The target is a domain of the bovine cation-independent mannose-6-phosphate receptor.

Target sequence: LLCGVSDGKQRFDLSALARHSELEQNWEAVDGSQREAEKKHFFINICHRVLQTGQARGCPEDAAVCAVDKNGSKNLGRFISSPTREKGNIQLSYSDGDECGGGQKIITNITLMCKPGDLESAPVLTTSRADGCFYEFEWRTAAACVL

Starting antibody Fv, with heavy (H:) and light (L:) chains each numbered sequentially: VH: QVQLVQSGAEVKKPGASVKVSCKAFGYTFTDYYLHWVRQAPGQGLEWVGWINPNSGGTNYAQKFKGRVTMTRDTSISTAYMELSRLRSDDTAVYYCARDDFYSYGFFDYWGQGTMVTVSS VL: DIQMTQSPSSVSASVGDRVTIACRASQSISSYLNWYQQRPGKAPQLLIYAASSLQSGVPSRFSGSGSGTDFTLTINSLQPEDFATYYCQQSYRIPYTFGGGTKLEIK

The two are predicted to dock like this:
Amino acid sequence: LLCGVSDGKQRFDLSALARHSELEQNWEAVDGSQREAEKKHFFINICHRVLQTGQARGCPEDAAVCAVDKNGSKNLGRFISSPTREKGNIQLSYSDGDECGGGQKIITNITLMCKPGDLESAPVLTTSRADGCFYEFEWRTAAACVL
Amino acid sequence: QVQLVQSGAEVKKPGASVKVSCKAFGYTFTDYYLHWVRQAPGQGLEWVGWINPNSGGTNYAQKFKGRVTMTRDTSISTAYMELSRLRSDDTAVYYCARDDFYSYGFFDYWGQGTMVTVSS
Amino acid sequence: DIQMTQSPSSVSASVGDRVTIACRASQSISSYLNWYQQRPGKAPQLLIYAASSLQSGVPSRFSGSGSGTDFTLTINSLQPEDFATYYCQQSYRIPYTFGGGTKLEIK
Repeated sequence: LLCGVSDGKQRFDLSALARHSELEQNWEAVDGSQREAEKKHFFINICHRVLQTGQARGCPEDAAVCAVDKNGSKNLGRFISSPTREKGNIQLSYSDGDECGGGQKIITNITLMCKPGDLESAPVLTTSRADGCFYEFEWRTAAACVL
Repeated sequence: QVQLVQSGAEVKKPGASVKVSCKAFGYTFTDYYLHWVRQAPGQGLEWVGWINPNSGGTNYAQKFKGRVTMTRDTSISTAYMELSRLRSDDTAVYYCARDDFYSYGFFDYWGQGTMVTVSS
Repeated sequence: DIQMTQSPSSVSASVGDRVTIACRASQSISSYLNWYQQRPGKAPQLLIYAASSLQSGVPSRFSGSGSGTDFTLTINSLQPEDFATYYCQQSYRIPYTFGGGTKLEIK
């Protein structure tokens, strides 16, 4: 598995976004459309499983994205595919998450968009499908810029 | 009123298995994790593992993996811990405890404890 | 695993005294530190969660402080019913681990 992509002319490397040490923190997003008591927290890593600390301590061992709420944690997808180029952006597709009905497993896509000079941004939840089987995040970051 | 009620004391021989139950009252069983914590006579507290009653998902401390199985029956709000291949150093009081997993992982209610004695 | 070290292992004090018990984690655990009281022959009972939050029904003479690696439990104006063993516990990551305990003896 690679933490980058090349289309033959341009190279991209997402490694700066990966979190490997318990001294670091997972990236986070919150579904702000929910009441405070029902809020769902998303813990996200890039090219690596989430760090199992704090509120993410119960996340499944191999989750690259994990959702946590009052009822526990869910695997929203694993890092088992390399990033791809999609319409000028970089897409990271995390698949083979927890079961979500009808024999389906949860998939999460992260679209990373170049924003020169910005490594302090965070992913933003843009889609949460009603059946609970699909999630999308968008992330504007310098890490998504061509090398 | 929240209450966790455990099965009675057990005396076992080395090599046997024991299954301890923990029945929950006064709250929605599937909203909280249940943990098992043991205490050998005169000793401190040792975490064995947890079960998420909603999913049935478990996590065990490394020293118990391969010998412990945690299950639950949601229709009777009861969790179980089974420990196999018992040794004399498994002699302990086994507690179940409730954890509001979303928060800070504290045990706000405990069962009364089940003494398991392993002797020849 | 995160090791939790409590000190002292025992303490003798009089009714009305202030007692402080220390707990140190082998790595930062943020505020994921809880305190329990265990009376002889009984299950532990939660006193403090999240380092400093007092559990409902616990007397205000109990307080907790600290963050990161160093934590304290303080009992102000010790009462006879405070005779017990006290444990700290981290919940920052699994396996959850406990300190070795502090036995409080009241004269």

All structures and binding outcomes here are computed, and none comes from an experiment.

## H:100, H:101 and H:103

Problem: What happens with D to E at position H:100, F to G at H:101 and S to D at H:103, all in CDR-H3?

Solution: The mutant scores far below the starting design, which remains the template. Glycine removes the ring that lies against target G58 and G72, a plausible cost. H:S103 bonds to target R57 through its backbone, but the mutant's placement is too uncertain to show what survives.

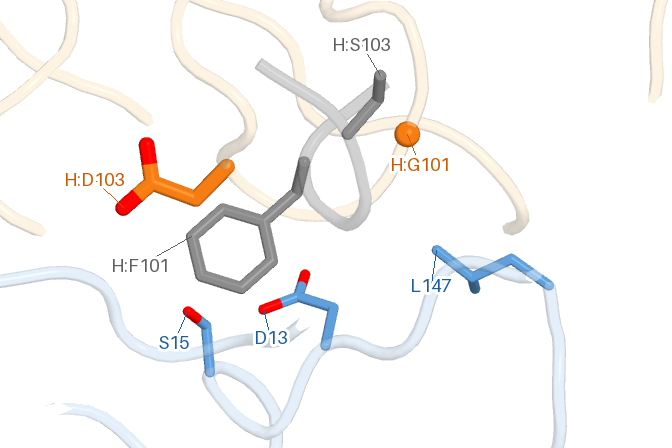
F to G at H:101 and S to D at H:103 are shown with target D13, S15 and L147, the old binder overlaid on the new pose (old side chains gray, new orange, target blue). In every panel, a dashed line is a polar contact in that particular model; only those that persist from model to model count as bonds in the text.

## H:100, H:101 and L:94

Problem: What if D to E at position H:100 and F to G at H:101 accompany I to W at L:94?

Solution: Predicted affinity decreases sharply, so the template stays. L:I94 only grazes target R57, and the mutant has no reliable pose. Losing the H:101 ring is again a suspect, though that change is not isolated.

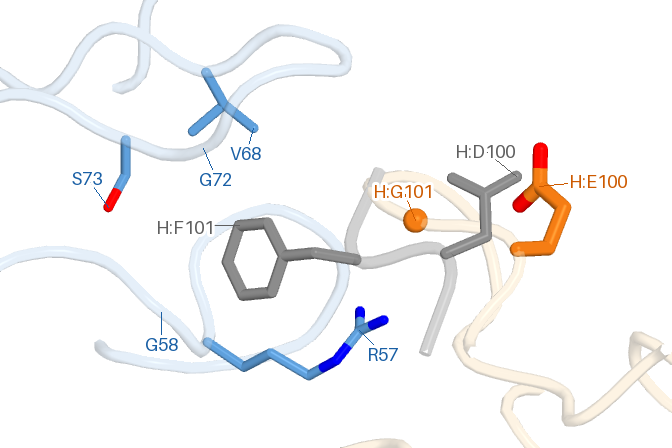
F to G at H:101 and D to E at H:100 appear with target R57, G58 and G72.

## H:57, H:99 and H:100

Problem: How does G to R at position H:57 fare alongside D to E at both H:99 and H:100?

Solution: This far better predicted binder becomes the template. None of the old residues holds a steady contact. Now H:R57 reaches from CDR-H2 to touch target P60, bond to the S73 backbone and form a salt bridge with D98. H:E99, one carbon longer than aspartate, pairs with target R57, while H:E100 stays unengaged. The two charge pairs probably explain the gain, but their shares are unknown.

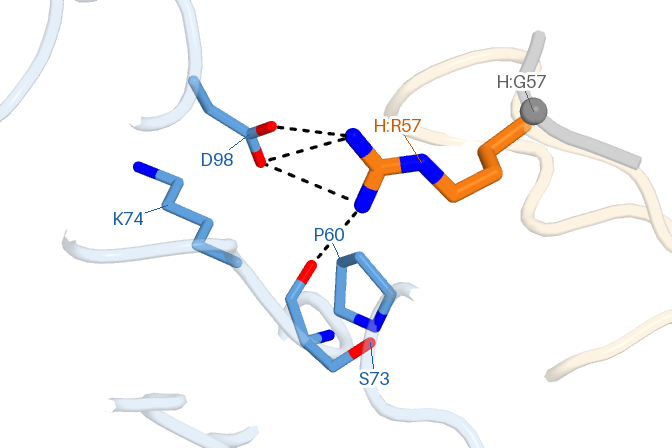
G to R at H:57 appears with target P60, S73, K74 and D98.

## H:57, H:99 and H:101

Problem: What follows from R to G at position H:57, E to D at H:99 and F to Y at H:101?

Solution: The predicted effect is strongly negative, and the mutant is dropped. It removes the side chains that pair with target D98 and R57, and adds a hydroxyl to the ring that rests on target K70, N71 and G72. Without a dependable pose, these effects cannot be separated.

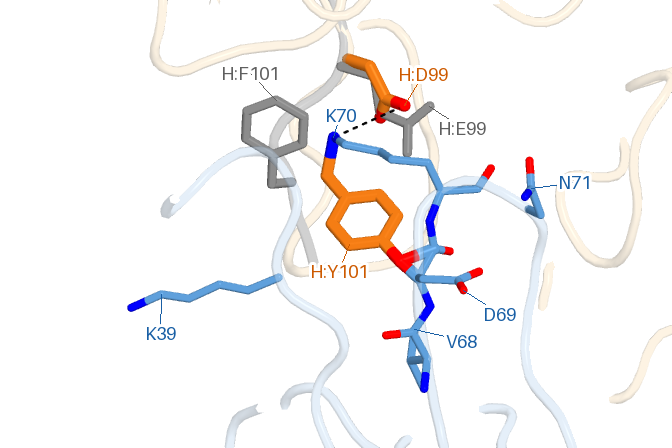
F to Y at H:101 and E to D at H:99 appear with target K39 and V68 through N71, the old binder overlaid on the new pose.

## H:101, L:92 and L:93

Problem: What comes of F to W at position H:101, Y to W at L:92 and R to K at L:93?

Solution: The mutant scores slightly above the template and replaces it. The larger H:101 ring exchanges target N71 and G72 for H41, V68 and D69 while keeping K70, which may be a fuller fit. In CDR-L3, L:W92 still lies on target T53 and G54 but loses tyrosine's bond to the E22 backbone. L:K93 preserves the salt bridge to target E22 and also touches T53. No single change can be credited.

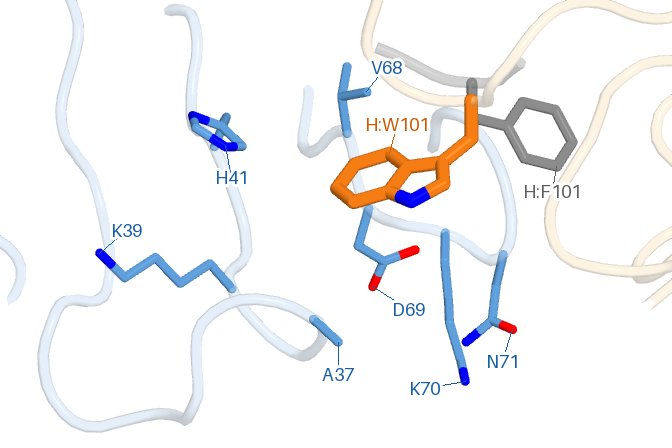
F to W at H:101 appears with target H41, V68, D69 and K70.

## H:59 and L:30

Problem: What do N to R at position H:59 and S to R at L:30 do?

Solution: Predicted affinity is about the same, and the template stands. Both positions gain hydrogen bonds to the target backbone, H:R59 at G58 and C59, and L:R30 at L23. Bonds from H:R57 to target S73 and from L:Q27 to target E22 disappear, perhaps offsetting them.

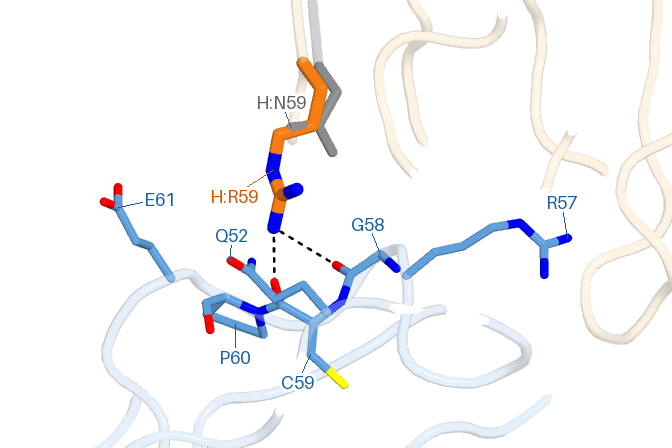
N to R at H:59 appears with target G58, C59 and P60.

## L:24 and L:30

Problem: How about R to Q at position L:24 with S to R at L:30, both in CDR-L1?

Solution: The predicted effect is neutral, so neither is kept. L:24 has no lasting contact in either form. L:R30 now leans on target Q25, while H:N54 loses its bond to target N71.

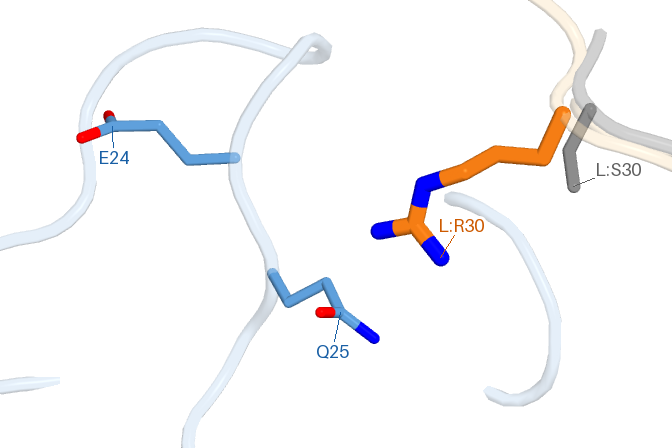
S to R at L:30 appears with target E24 and Q25.

## L:30 and L:92

Problem: Where do S to Y at position L:30 and W to Y at L:92 lead?

Solution: The mutant scores roughly level with the template and is set aside. L:Y30 hydrogen-bonds to target Q25 and the L23 backbone, and L:Y92 to the E22 backbone. However, H:R57 and L:Q27 each lose a bond, so polar contacts seem to be traded.

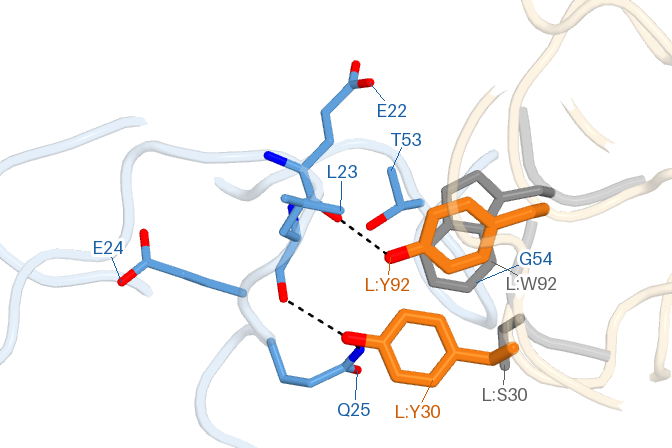
W to Y at L:92 and S to Y at L:30 appear with target E22, L23, Q25, T53 and G54.

## H:34 and L:28

Problem: What results from L to M at position H:34 and S to Y at L:28?

Solution: Predicted affinity increases, making this the template. Serine at L:28 only brushes target L23, whereas tyrosine rests against it, and L:I94 now settles against target R57. Covering a hydrophobic leucine with a ring is a likely benefit. H:34 has no steady target contact before or after, but could contribute indirectly.

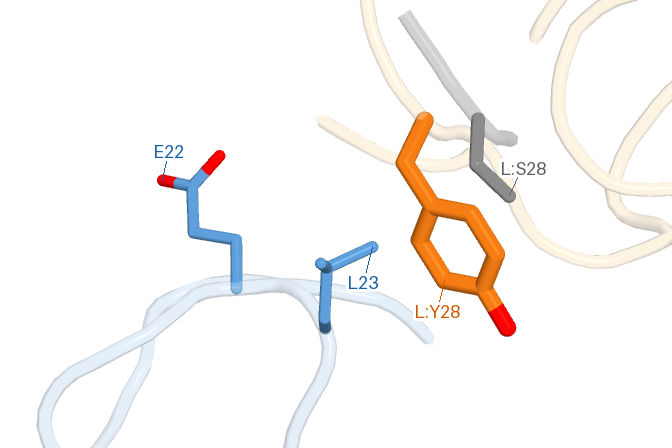
S to Y at L:28 appears with target E22 and L23.

## H:101 and L:92

Problem: What is the effect of W to E at position H:101 and W to Q at L:92?

Solution: This is a far poorer predicted binder, and both tryptophans stay. H:E101 bonds to the backbone of target N71 and G72, but gives up packing against H41 and V68 and brings a negative charge near D69. L:Q92 keeps its backbone bond to target G54 but no longer packs there. Lost aromatic surface and charge repulsion probably outweigh the new bonds.

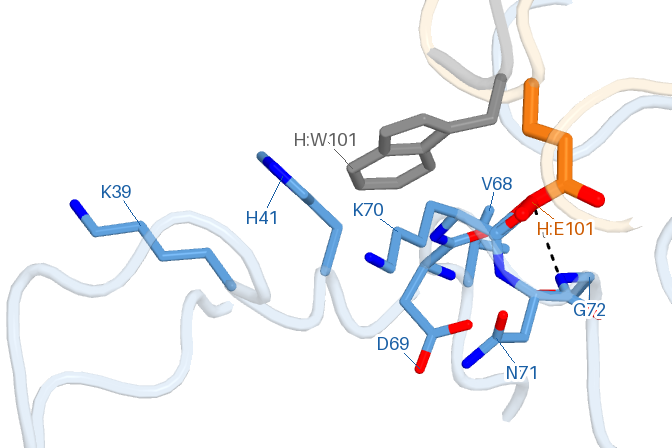
W to E at H:101 appears with target H41 and V68 through G72.

## H:59

Problem: What does N to R at position H:59 do alone?

Solution: Predicted affinity hardly moves, leaving the template in place. Unlike asparagine, arginine touches target G58 and bonds to the G58 and C59 backbone. Those bonds may only repay the cost of ordering a flexible side chain and shedding its water.

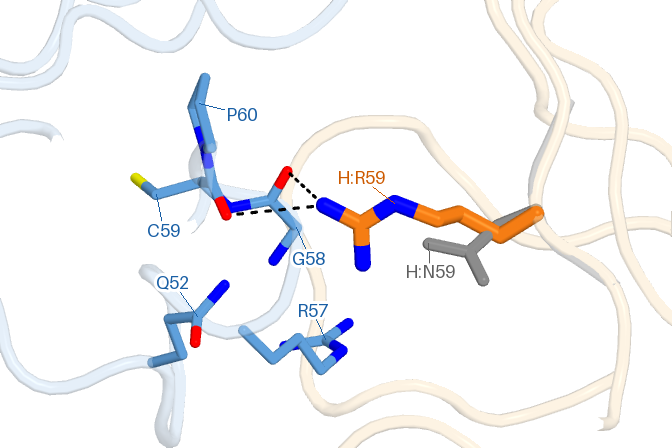
N to R at H:59 appears with target R57, G58 and C59.

## H:59 and H:109

Problem: What if N to R at position H:59 joins Y to S at H:109?

Solution: The mutant scores about even with the template and is not adopted. H:R59 again finds the target G58 backbone, while neither residue at H:109, at the end of CDR-H3, engages the target.

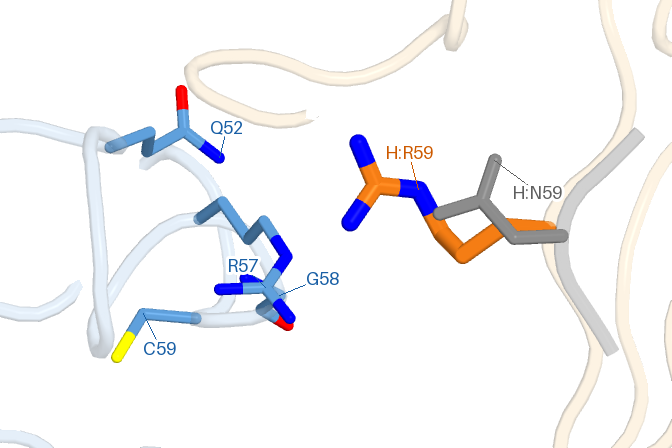
N to R at H:59 appears with target Q52, R57, G58 and C59.

## L:92

Problem: How does W to Y at position L:92 fare by itself?

Solution: The predicted effect is probably negative, so tryptophan remains. Tyrosine keeps the contacts with target T53 and G54 and adds a bond to the E22 backbone. Elsewhere, H:W50 leaves target G58, and H:R57 comes near the like-charged target K74. A shift in the overall fit may be responsible, since the local contacts do not explain a loss.

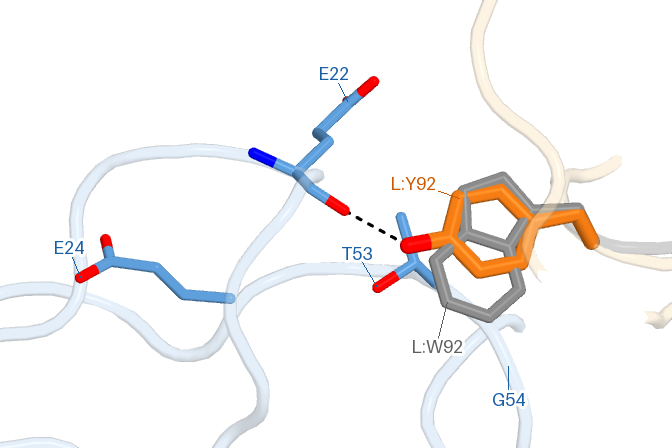
W to Y at L:92 appears with target E22, T53 and G54.

## H:59, L:50 and L:92

Problem: What about N to R at position H:59, A to K at L:50 and W to Y at L:92?

Solution: Predicted affinity is essentially unchanged, and the template is retained. H:R59 and L:Y92 add bonds to the target backbone at G58 and E22, respectively, while L:50 stays out of steady contact. Any cost of tyrosine may be small or offset by the other changes.

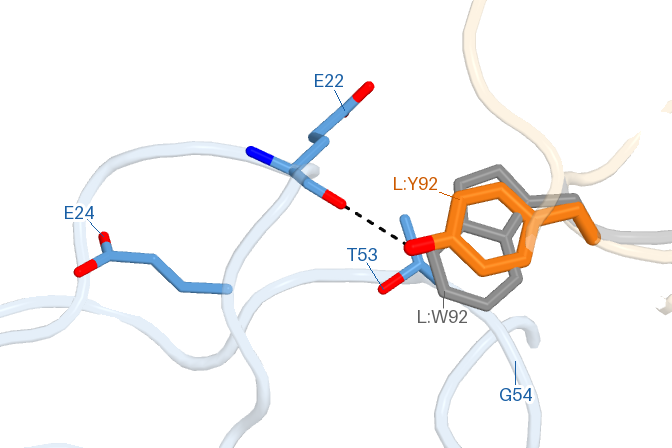
W to Y at L:92 appears with target E22, E24, T53 and G54.

## What the predictions favor

The best design, a far better predicted binder than the start, carries H:M34, H:R57, H:E99, H:E100, H:W101, L:Y28, L:W92 and L:K93.

Its sequence: VH: QVQLVQSGAEVKKPGASVKVSCKAFGYTFTDYYMHWVRQAPGQGLEWVGWINPNSGRTNYAQKFKGRVTMTRDTSISTAYMELSRLRSDDTAVYYCAREEWYSYGFFDYWGQGTMVTVSS VL: DIQMTQSPSSVSASVGDRVTIACRASQYISSYLNWYQQRPGKAPQLLIYAASSLQSGVPSRFSGSGSGTDFTLTINSLQPEDFATYYCQQSWKIPYTFGGGTKLEIK

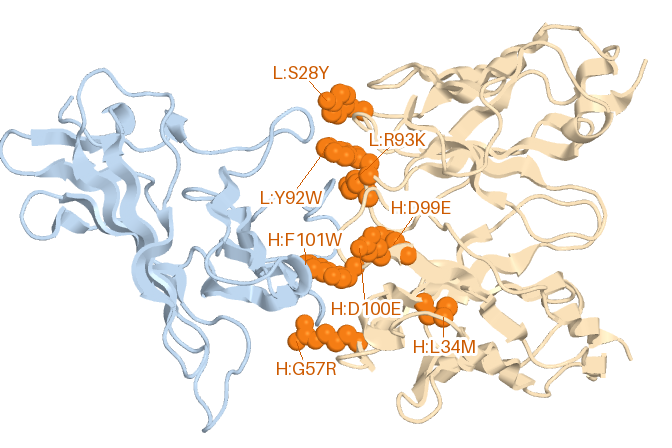
The final complex shows the target in pale blue and the binder in pale orange, with side chains that differ from the start as orange spheres.

The predictions favor long, charged side chains opposite three target charges: arginine at H:57 for D98, glutamate at H:99 for R57, and lysine or arginine at L:93 for E22. Target R57 is a hub, also held by L:Y96 and the backbones of H:S103 and L:S91.

They also favor aromatic rings: tryptophan at H:101 against target H41 and V68 through K70, tyrosine at L:28 against target L23, and, less certainly, tryptophan at L:92 over target T53 and G54. Most of these preferences are inferred from grouped changes.

Mutants that put glycine or glutamate at H:101, or shorten H:57 and H:99 together, are strongly disfavored. Extra hydrogen bonds from H:59 or L:30 bring no clear predicted gain.